Designing a nanobody against a Rhodococcus methyltransferase

The target is a SAM-dependent methyltransferase from Rhodococcus, or possibly one domain of it. The site spans several strands and their neighboring helices and loops, mixing hydrophobic and charged side chains.

Target sequence: MDAHEWDLRYREEVPAPGSAPDPDVVEFVTALPAGRALDLGCGAGRHALWLALHAWQVHAVDFSTSALAAAVRAASPLPRATRDRLTWVDADVTTVEYRPEYDLVLVCDLHLLPESRRGLLRRAAGALRPGGTLIARTETIREEETGTHGSPCTPEELADDVRDLVTIVASRPASVETPAGIAGTGPHQPRAGALLVAFRRSVGS

Starting nanobody: QVQLVESGGGLVQVGGSLRLSCVVSGSIFSSSSLGWYRQAPGKRREMVADILSDGTTMYAGSVKGRFTISRDNAKKTSYLQMNNVKPEDTGVYYCRLMQLSIYWGQGTQVTVSS

In silico complex, binder last:
Amino acid sequence: MDAHEWDLRYREEVPAPGSAPDPDVVEFVTALPAGRALDLGCGAGRHALWLALHAWQVHAVDFSTSALAAAVRAASPLPRATRDRLTWVDADVTTVEYRPEYDLVLVCDLHLLPESRRGLLRRAAGALRPGGTLIARTETIREEETGTHGSPCTPEELADDVRDLVTIVASRPASVETPAGIAGTGPHQPRAGALLVAFRRSVGS
Amino acid sequence: QVQLVESGGGLVQVGGSLRLSCVVSGSIFSSSSLGWYRQAPGKRREMVADILSDGTTMYAGSVKGRFTISRDNAKKTSYLQMNNVKPEDTGVYYCRLMQLSIYWGQGTQVTVSS
Repeated sequence: MDAHEWDLRYREEVPAPGSAPDPDVVEFVTALPAGRALDLGCGAGRHALWLALHAWQVHAVDFSTSALAAAVRAASPLPRATRDRLTWVDADVTTVEYRPEYDLVLVCDLHLLPESRRGLLRRAAGALRPGGTLIARTETIREEETGTHGSPCTPEELADDVRDLVTIVASRPASVETPAGIAGTGPHQPRAGALLVAFRRSVGS
Repeated sequence: QVQLVESGGGLVQVGGSLRLSCVVSGSIFSSSSLGWYRQAPGKRREMVADILSDGTTMYAGSVKGRFTISRDNAKKTSYLQMNNVKPEDTGVYYCRLMQLSIYWGQGTQVTVSS
């Protein structure tokens, strides 16, 4: 599948505005004091919008212009204070330099080859301030997508990408989400991806 | 209606400097992100620099250390200082404002010559 074909498919599959965040993200973020968040590969903004509604200052990065247009539209009915906490960046997440300023970095549902994924995760860990939290989740994989485009990432592989930079809180299969009103019937049965939750160690000084 | 007007483009020698400006007219500037993007012939438009409403900056790795983005909220203006320019910096530079919608300027040409 070439990049053009993938982009067309993404447009057709973009969820309705205001889609719910992943349960894993909610679980771990709810325990954190709100601060500055970086959402790498934000798509149509389901995590970014949820974070902003919960007082986070959010910087959301995605290369898909159509996904960001949908995200901007989804944010438009929100209160001004909530919209003011959201900033959208149309960029390839792997080419941007990130300063170590974030309390939370999300890397969710990105489909990258292992070398590129490792590079991004290490840059994401480097974007954390000391004591900041990284949440990474690989894409939920449908049966028809398990072909020659790369092996599914295991929780151990995801953890190994950053183990020397962070303290791991969780490394496990991600929770599977079923869309409301449509049971998991038919050819698009999801498989769980890998979940990593970790924090950057504070230095003693 | 929101309008973005870029200026400051032109011809510059390798290693030289240029300063681009983007003046925004419209109602809400200070709560918006402002970005600079560029498009070389035959290539996709790419992010160069972004300055967020809280003052945080982001840069493409290809321009880190050479370009600086800033904003002046009183003048509703975004600036891109381009130093030590390279032939790869040649392209049309667009200002972008993002808020309720995504707004683009018309672009200003930057040409780096040896």

Numbering runs sequentially along each chain, not by an antibody scheme, and all mutations are in the nanobody. Every structure and binding effect here is computed, and none is measured.

1. Problem: How does the starting design fare with I28R in CDR1 and R96Y in CDR3? Solution: Predicted binding is much weaker, and the mutant cannot be placed reliably. Originally, Arg96 hydrogen-bonds to the backbone of target Trp88, while Ile28 grazes target Arg80. Tyrosine may not reproduce that bond, and Arg28 may repel Arg80, but the effects cannot be separated.

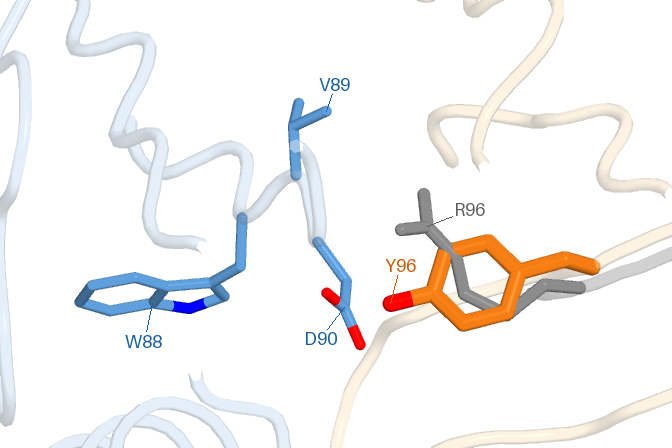
R96Y near target Trp88, Val89 and Asp90, with the old side chain gray, the new one orange and target residues blue. Here and below, any dashes link polar atoms that lie close in one sampled model; a bond that most other predictions lack is treated as absent in the text.

2. Problem: What follows from R96I and I102Y, both in CDR3? Solution: The calculation strongly disfavors the pair, and no dependable binding mode emerges. Isoleucine's side chain cannot make Arg96's hydrogen bond, and tyrosine adds bulk where Ile102 meets target Val72. Both mutants so far remove the positive charge at 96, a possible common cause.

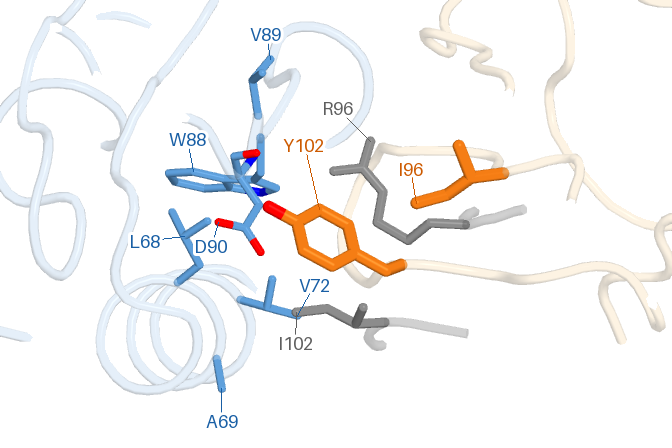
R96I and I102Y near target Leu68, Val72, Trp88 and Asp90.

3. Problem: What about I28T in CDR1 with L52I in CDR2? Solution: Predicted binding is weaker. Ile52 rests against target His59 and Thr87 just as leucine does, while the shorter Thr28 loses the faint contact with target Arg80. These small differences do not clearly explain the result.

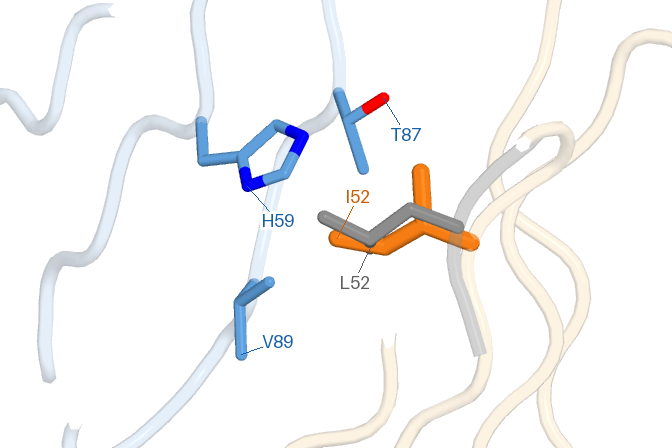
L52I beside target His59, Thr87 and Val89.

4. Problem: How does M58F in CDR2 perform alone? Solution: It is predicted to diminish binding sharply. Met58 nestles among target His59, Val61, Val89 and Val96, whereas the phenylalanine mutant has no trustworthy modelled position. Flexible methionine probably follows the contours of this largely hydrophobic patch in a way a rigid ring cannot.

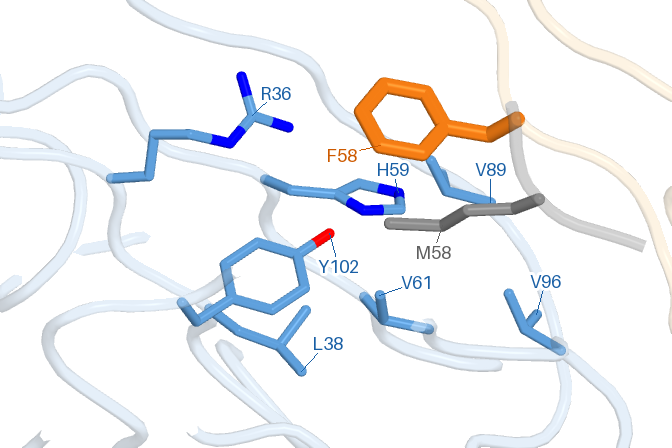
M58F among target His59, Val61, Val89 and Val96.

5. Problem: What happens when CDR2 takes L52Y and M58V? Solution: Predicted binding falls steeply, and the arrangement of the complex becomes uncertain. Tyrosine may crowd target His59 and Thr87, where Leu52 sits, and valine may be too short to fill Met58's patch. Either could be responsible.

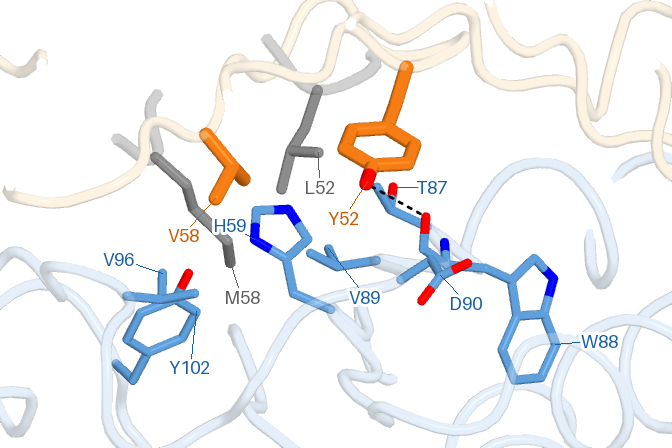
L52Y and M58V near target His59, Thr87, Val89 and Val96.

6. Problem: Do S53P and Y59W, both in CDR2, change the prediction? Solution: Predicted binding is about the same, so the starting design remains the running best. Neither serine nor proline at 53 engages the target consistently. Trp59 keeps the backbone hydrogen bond to target Glu97, which needs no particular side chain, and leans on target Glu97 and Arg99. Nanobody Met98 loses touch with target Val72, perhaps offsetting that gain.

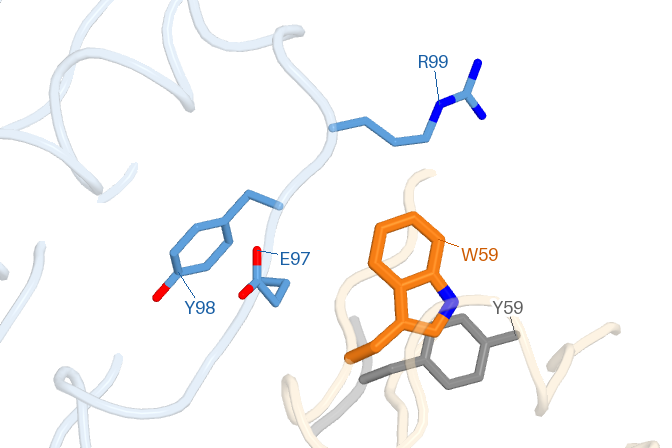
Y59W beside target Glu97 and Arg99.

7. Problem: What is the effect of D54E in CDR2? Solution: The calculation disfavors it. Asp54 forms a salt bridge with target Arg36, but Glu54 only brushes that residue, and Met98 again parts from target Val72. The charge is unchanged, so the extra methylene probably misplaces the carboxylate.

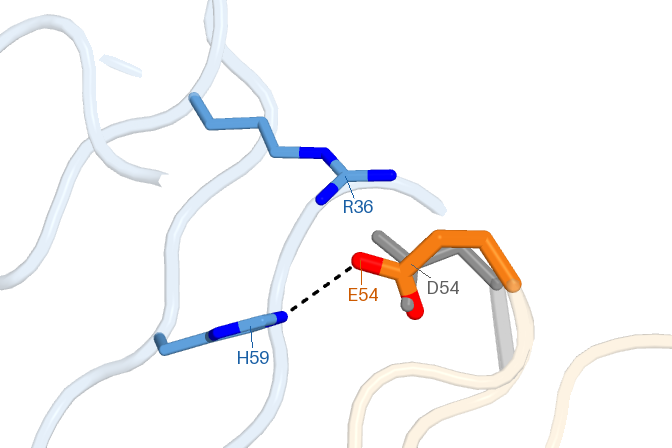
D54E near target Arg36 and His59.

8. Problem: How do R96K and I102F work together in CDR3? Solution: Predicted binding is stronger, and this mutant becomes the running best. Lys96 trades the hydrogen bond to target Trp88's backbone for a salt bridge with target Asp90. Position 102 shifts its contact from Val72 to Leu68 on the target's helix. Retained charge and a larger hydrophobic surface are both plausible contributors.

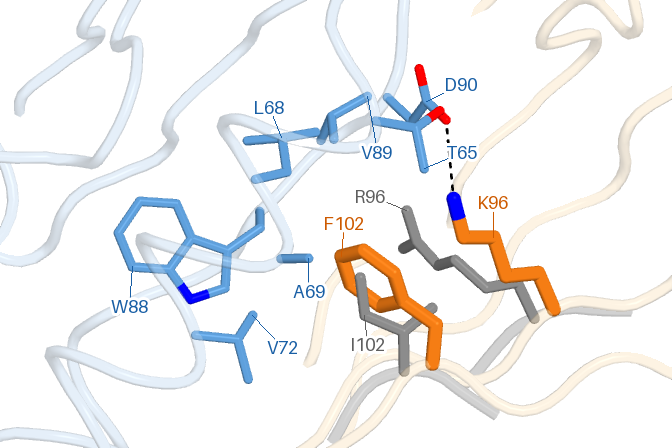
R96K and I102F near target Leu68, Val72, Trp88 and Asp90.

9. Problem: What do T56P and M58F in CDR2 do to the new running best? Solution: They are heavily disfavored by the calculation, which finds no convincing placement. Proline removes Thr56's hydrogen bond to target Arg36, and phenylalanine again replaces methionine in the valine-rich patch. Since M58F alone behaves this way in mutant 4, little can be inferred about proline.

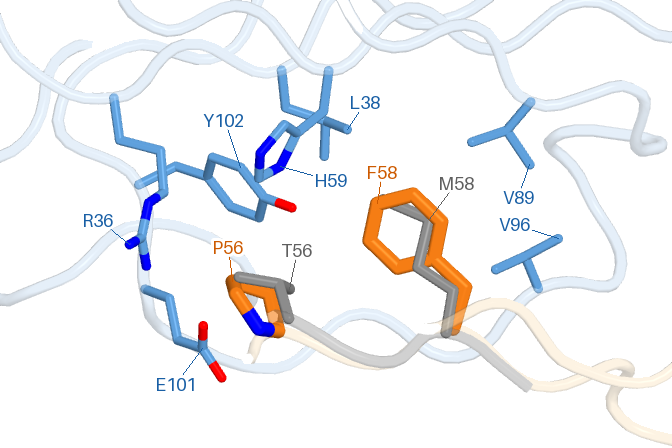
T56P and M58F near target Arg36, His59, Val89 and Val96.

10. Problem: What if CDR2 receives L52P and T56P? Solution: The pair is predicted to boost binding and is carried forward. Pro52 preserves leucine's contacts with target His59 and Thr87. Pro56 gives up the hydrogen bond to target Arg36 but lies against Arg36, His59, Arg99, Glu101 and Tyr102. Nanobody Asp54 gains a backbone hydrogen bond to target His59, while nanobody Thr57 loses a hydrogen bond to target Arg99. The prolines may stiffen the loop in a well-fitting shape, though neither is tested alone.

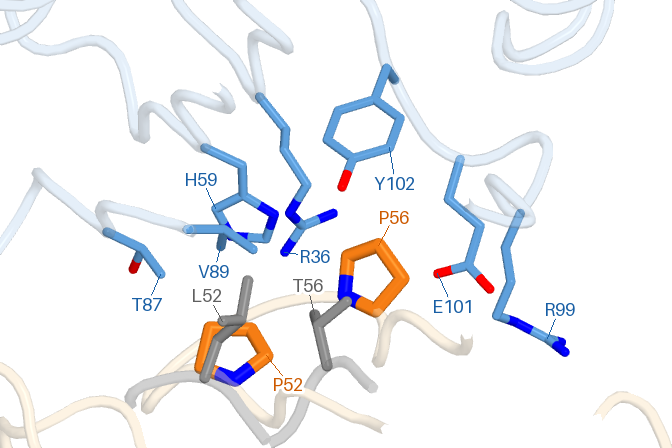
L52P and T56P near target Arg36, His59, Thr87, Arg99 and Tyr102.

11. Problem: Where do S31K in CDR1 and S53D in CDR2 lead? Solution: Predicted binding hardly moves, and neither mutation is kept. In the running best, Ser31 hydrogen-bonds to target Arg80; Lys31 instead touches target Asp84, without a salt bridge. Asp53 loses serine's glancing contact with Asp84, and Asp54's backbone bond to target His59 disappears. The new charges apparently find no firm partners.

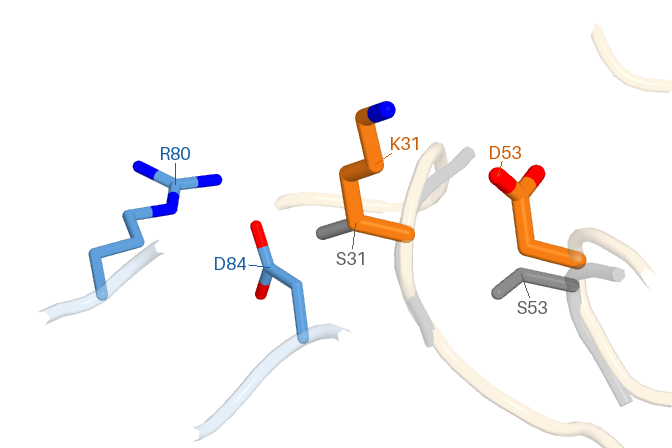
S31K and S53D near target Arg80 and Asp84.

12. Problem: What comes of M98P in CDR3? Solution: Predicted binding is far weaker. Proline still meets target Trp88, as methionine does, and Phe102 gains contact with target Ala69. However, Leu100 separates from target Arg83, and Pro52 from target Thr87. Proline restricts the backbone and lacks an amide hydrogen, so it may distort CDR3 and shift the nanobody.

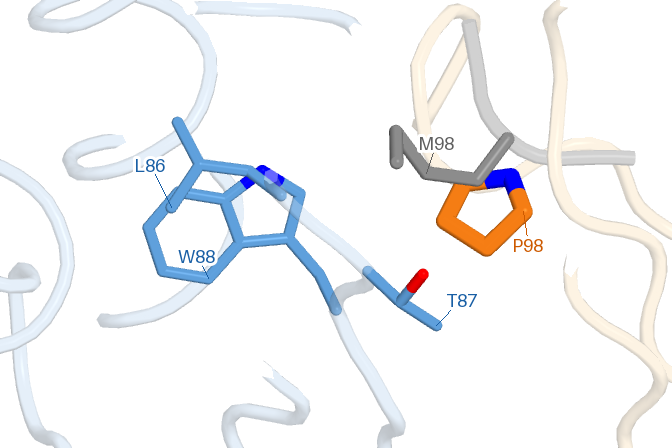
M98P beside target Leu86, Thr87 and Trp88.

13. Problem: How is D50T in CDR2 received? Solution: The calculation favors it, making this the running best. Both side chains touch target Val89, but neutral threonine, with its methyl group, probably suits that hydrophobic neighbor better than a carboxylate does. Elsewhere, nanobody Ser33 gains a hydrogen bond to target Thr87, framework Arg44 reaches target Phe63, and Asp54 meets target Gln57.

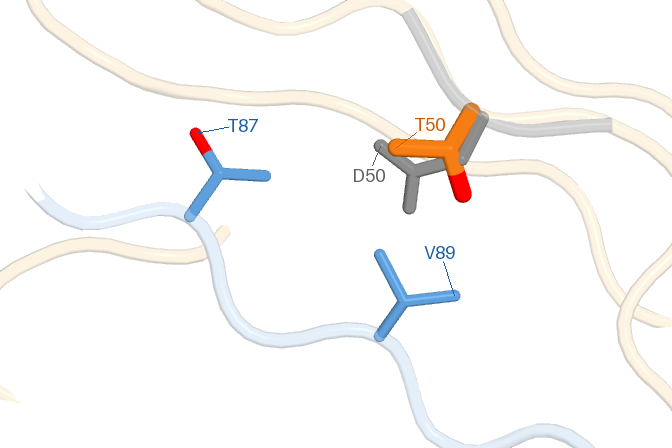
D50T beside target Thr87 and Val89.

14. Problem: What results from I28Q in CDR1 with G55H in CDR2? Solution: These mutations are predicted to diminish binding and are dropped. Gln28 keeps isoleucine's contact with target Arg80 and adds a hydrogen bond. His55 loses glycine's light touch on target Arg36 and His59, and Asp54's hydrogen bonds to those residues rearrange. The contacts offer no clear explanation, although replacing glycine could strain the loop.

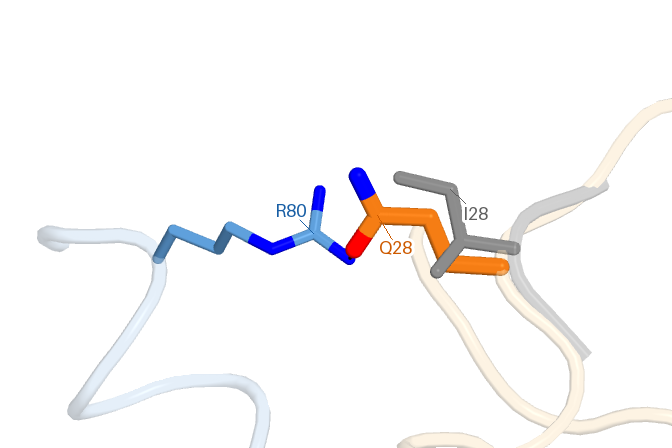
I28Q beside target Arg80.

15. Problem: How does the design respond to P56S and M58V in CDR2? Solution: Predicted binding is much weaker, so the running best stands. Ser56 hydrogen-bonds to target His59 but gives up proline's broad contact, while Val58 merely skims target His59, Val96 and Glu97. Nanobody Ser33 and Asp54 detach from target Thr87 and Gln57, respectively. Lys96's salt bridge to target Asp90, absent from the running best, returns, but the lost packing seems to matter more.

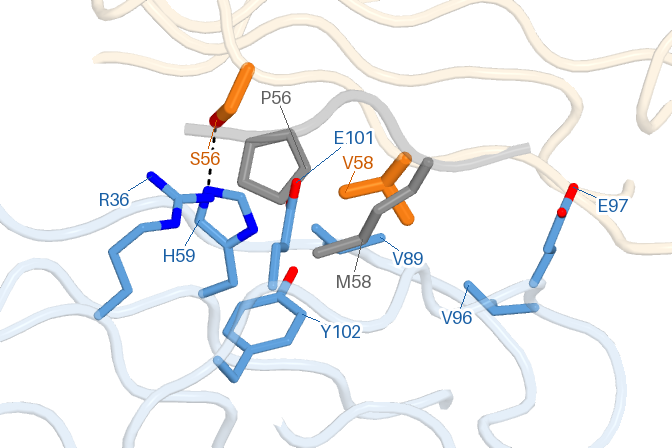
P56S and M58V near target Arg36, His59, Val89 and Val96.

The best design overall is mutant 13, carrying D50T, L52P, T56P, R96K and I102F. Its modelled interface is confident, and its predicted binding is far stronger than the starting design's.

Final nanobody: QVQLVESGGGLVQVGGSLRLSCVVSGSIFSSSSLGWYRQAPGKRREMVATIPSDGPTMYAGSVKGRFTISRDNAKKTSYLQMNNVKPEDTGVYYCKLMQLSFYWGQGTQVTVSS

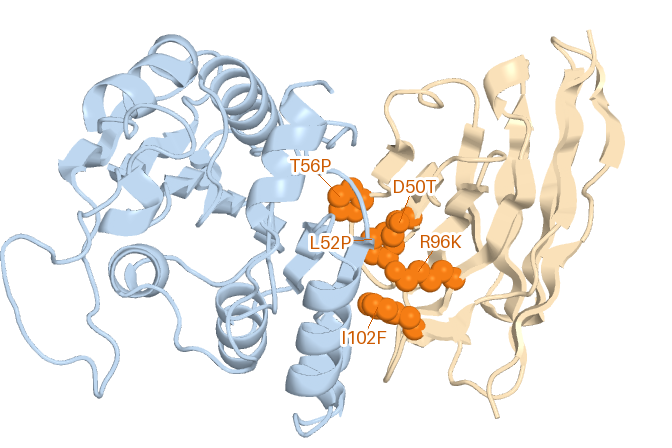
The final complex, with the target pale blue, the nanobody pale orange and side chains that differ from the start as orange spheres.

Against this target, the predictions favor a closely fitting CDR2: threonine at 50 against target Val89, prolines together at 52 and 56 around target His59, aspartate at 54 for target Arg36, and flexible methionine at 58 in the valine-rich patch. In CDR3, they favor methionine at 98 against target Trp88, and lysine at 96 paired with phenylalanine at 102. That ring ends up against target Leu68, Val72 and Trp88, while the lysine's salt bridge comes and goes. Nanobody Tyr37, Met47, Gly61 and Lys64 supply framework contacts that no mutant tests.

The calculations argue against phenylalanine at 58, glutamate at 54 and proline at 98. Valine at 58 and uncharged residues at 96 also look unfavorable, though they appear only alongside other mutations.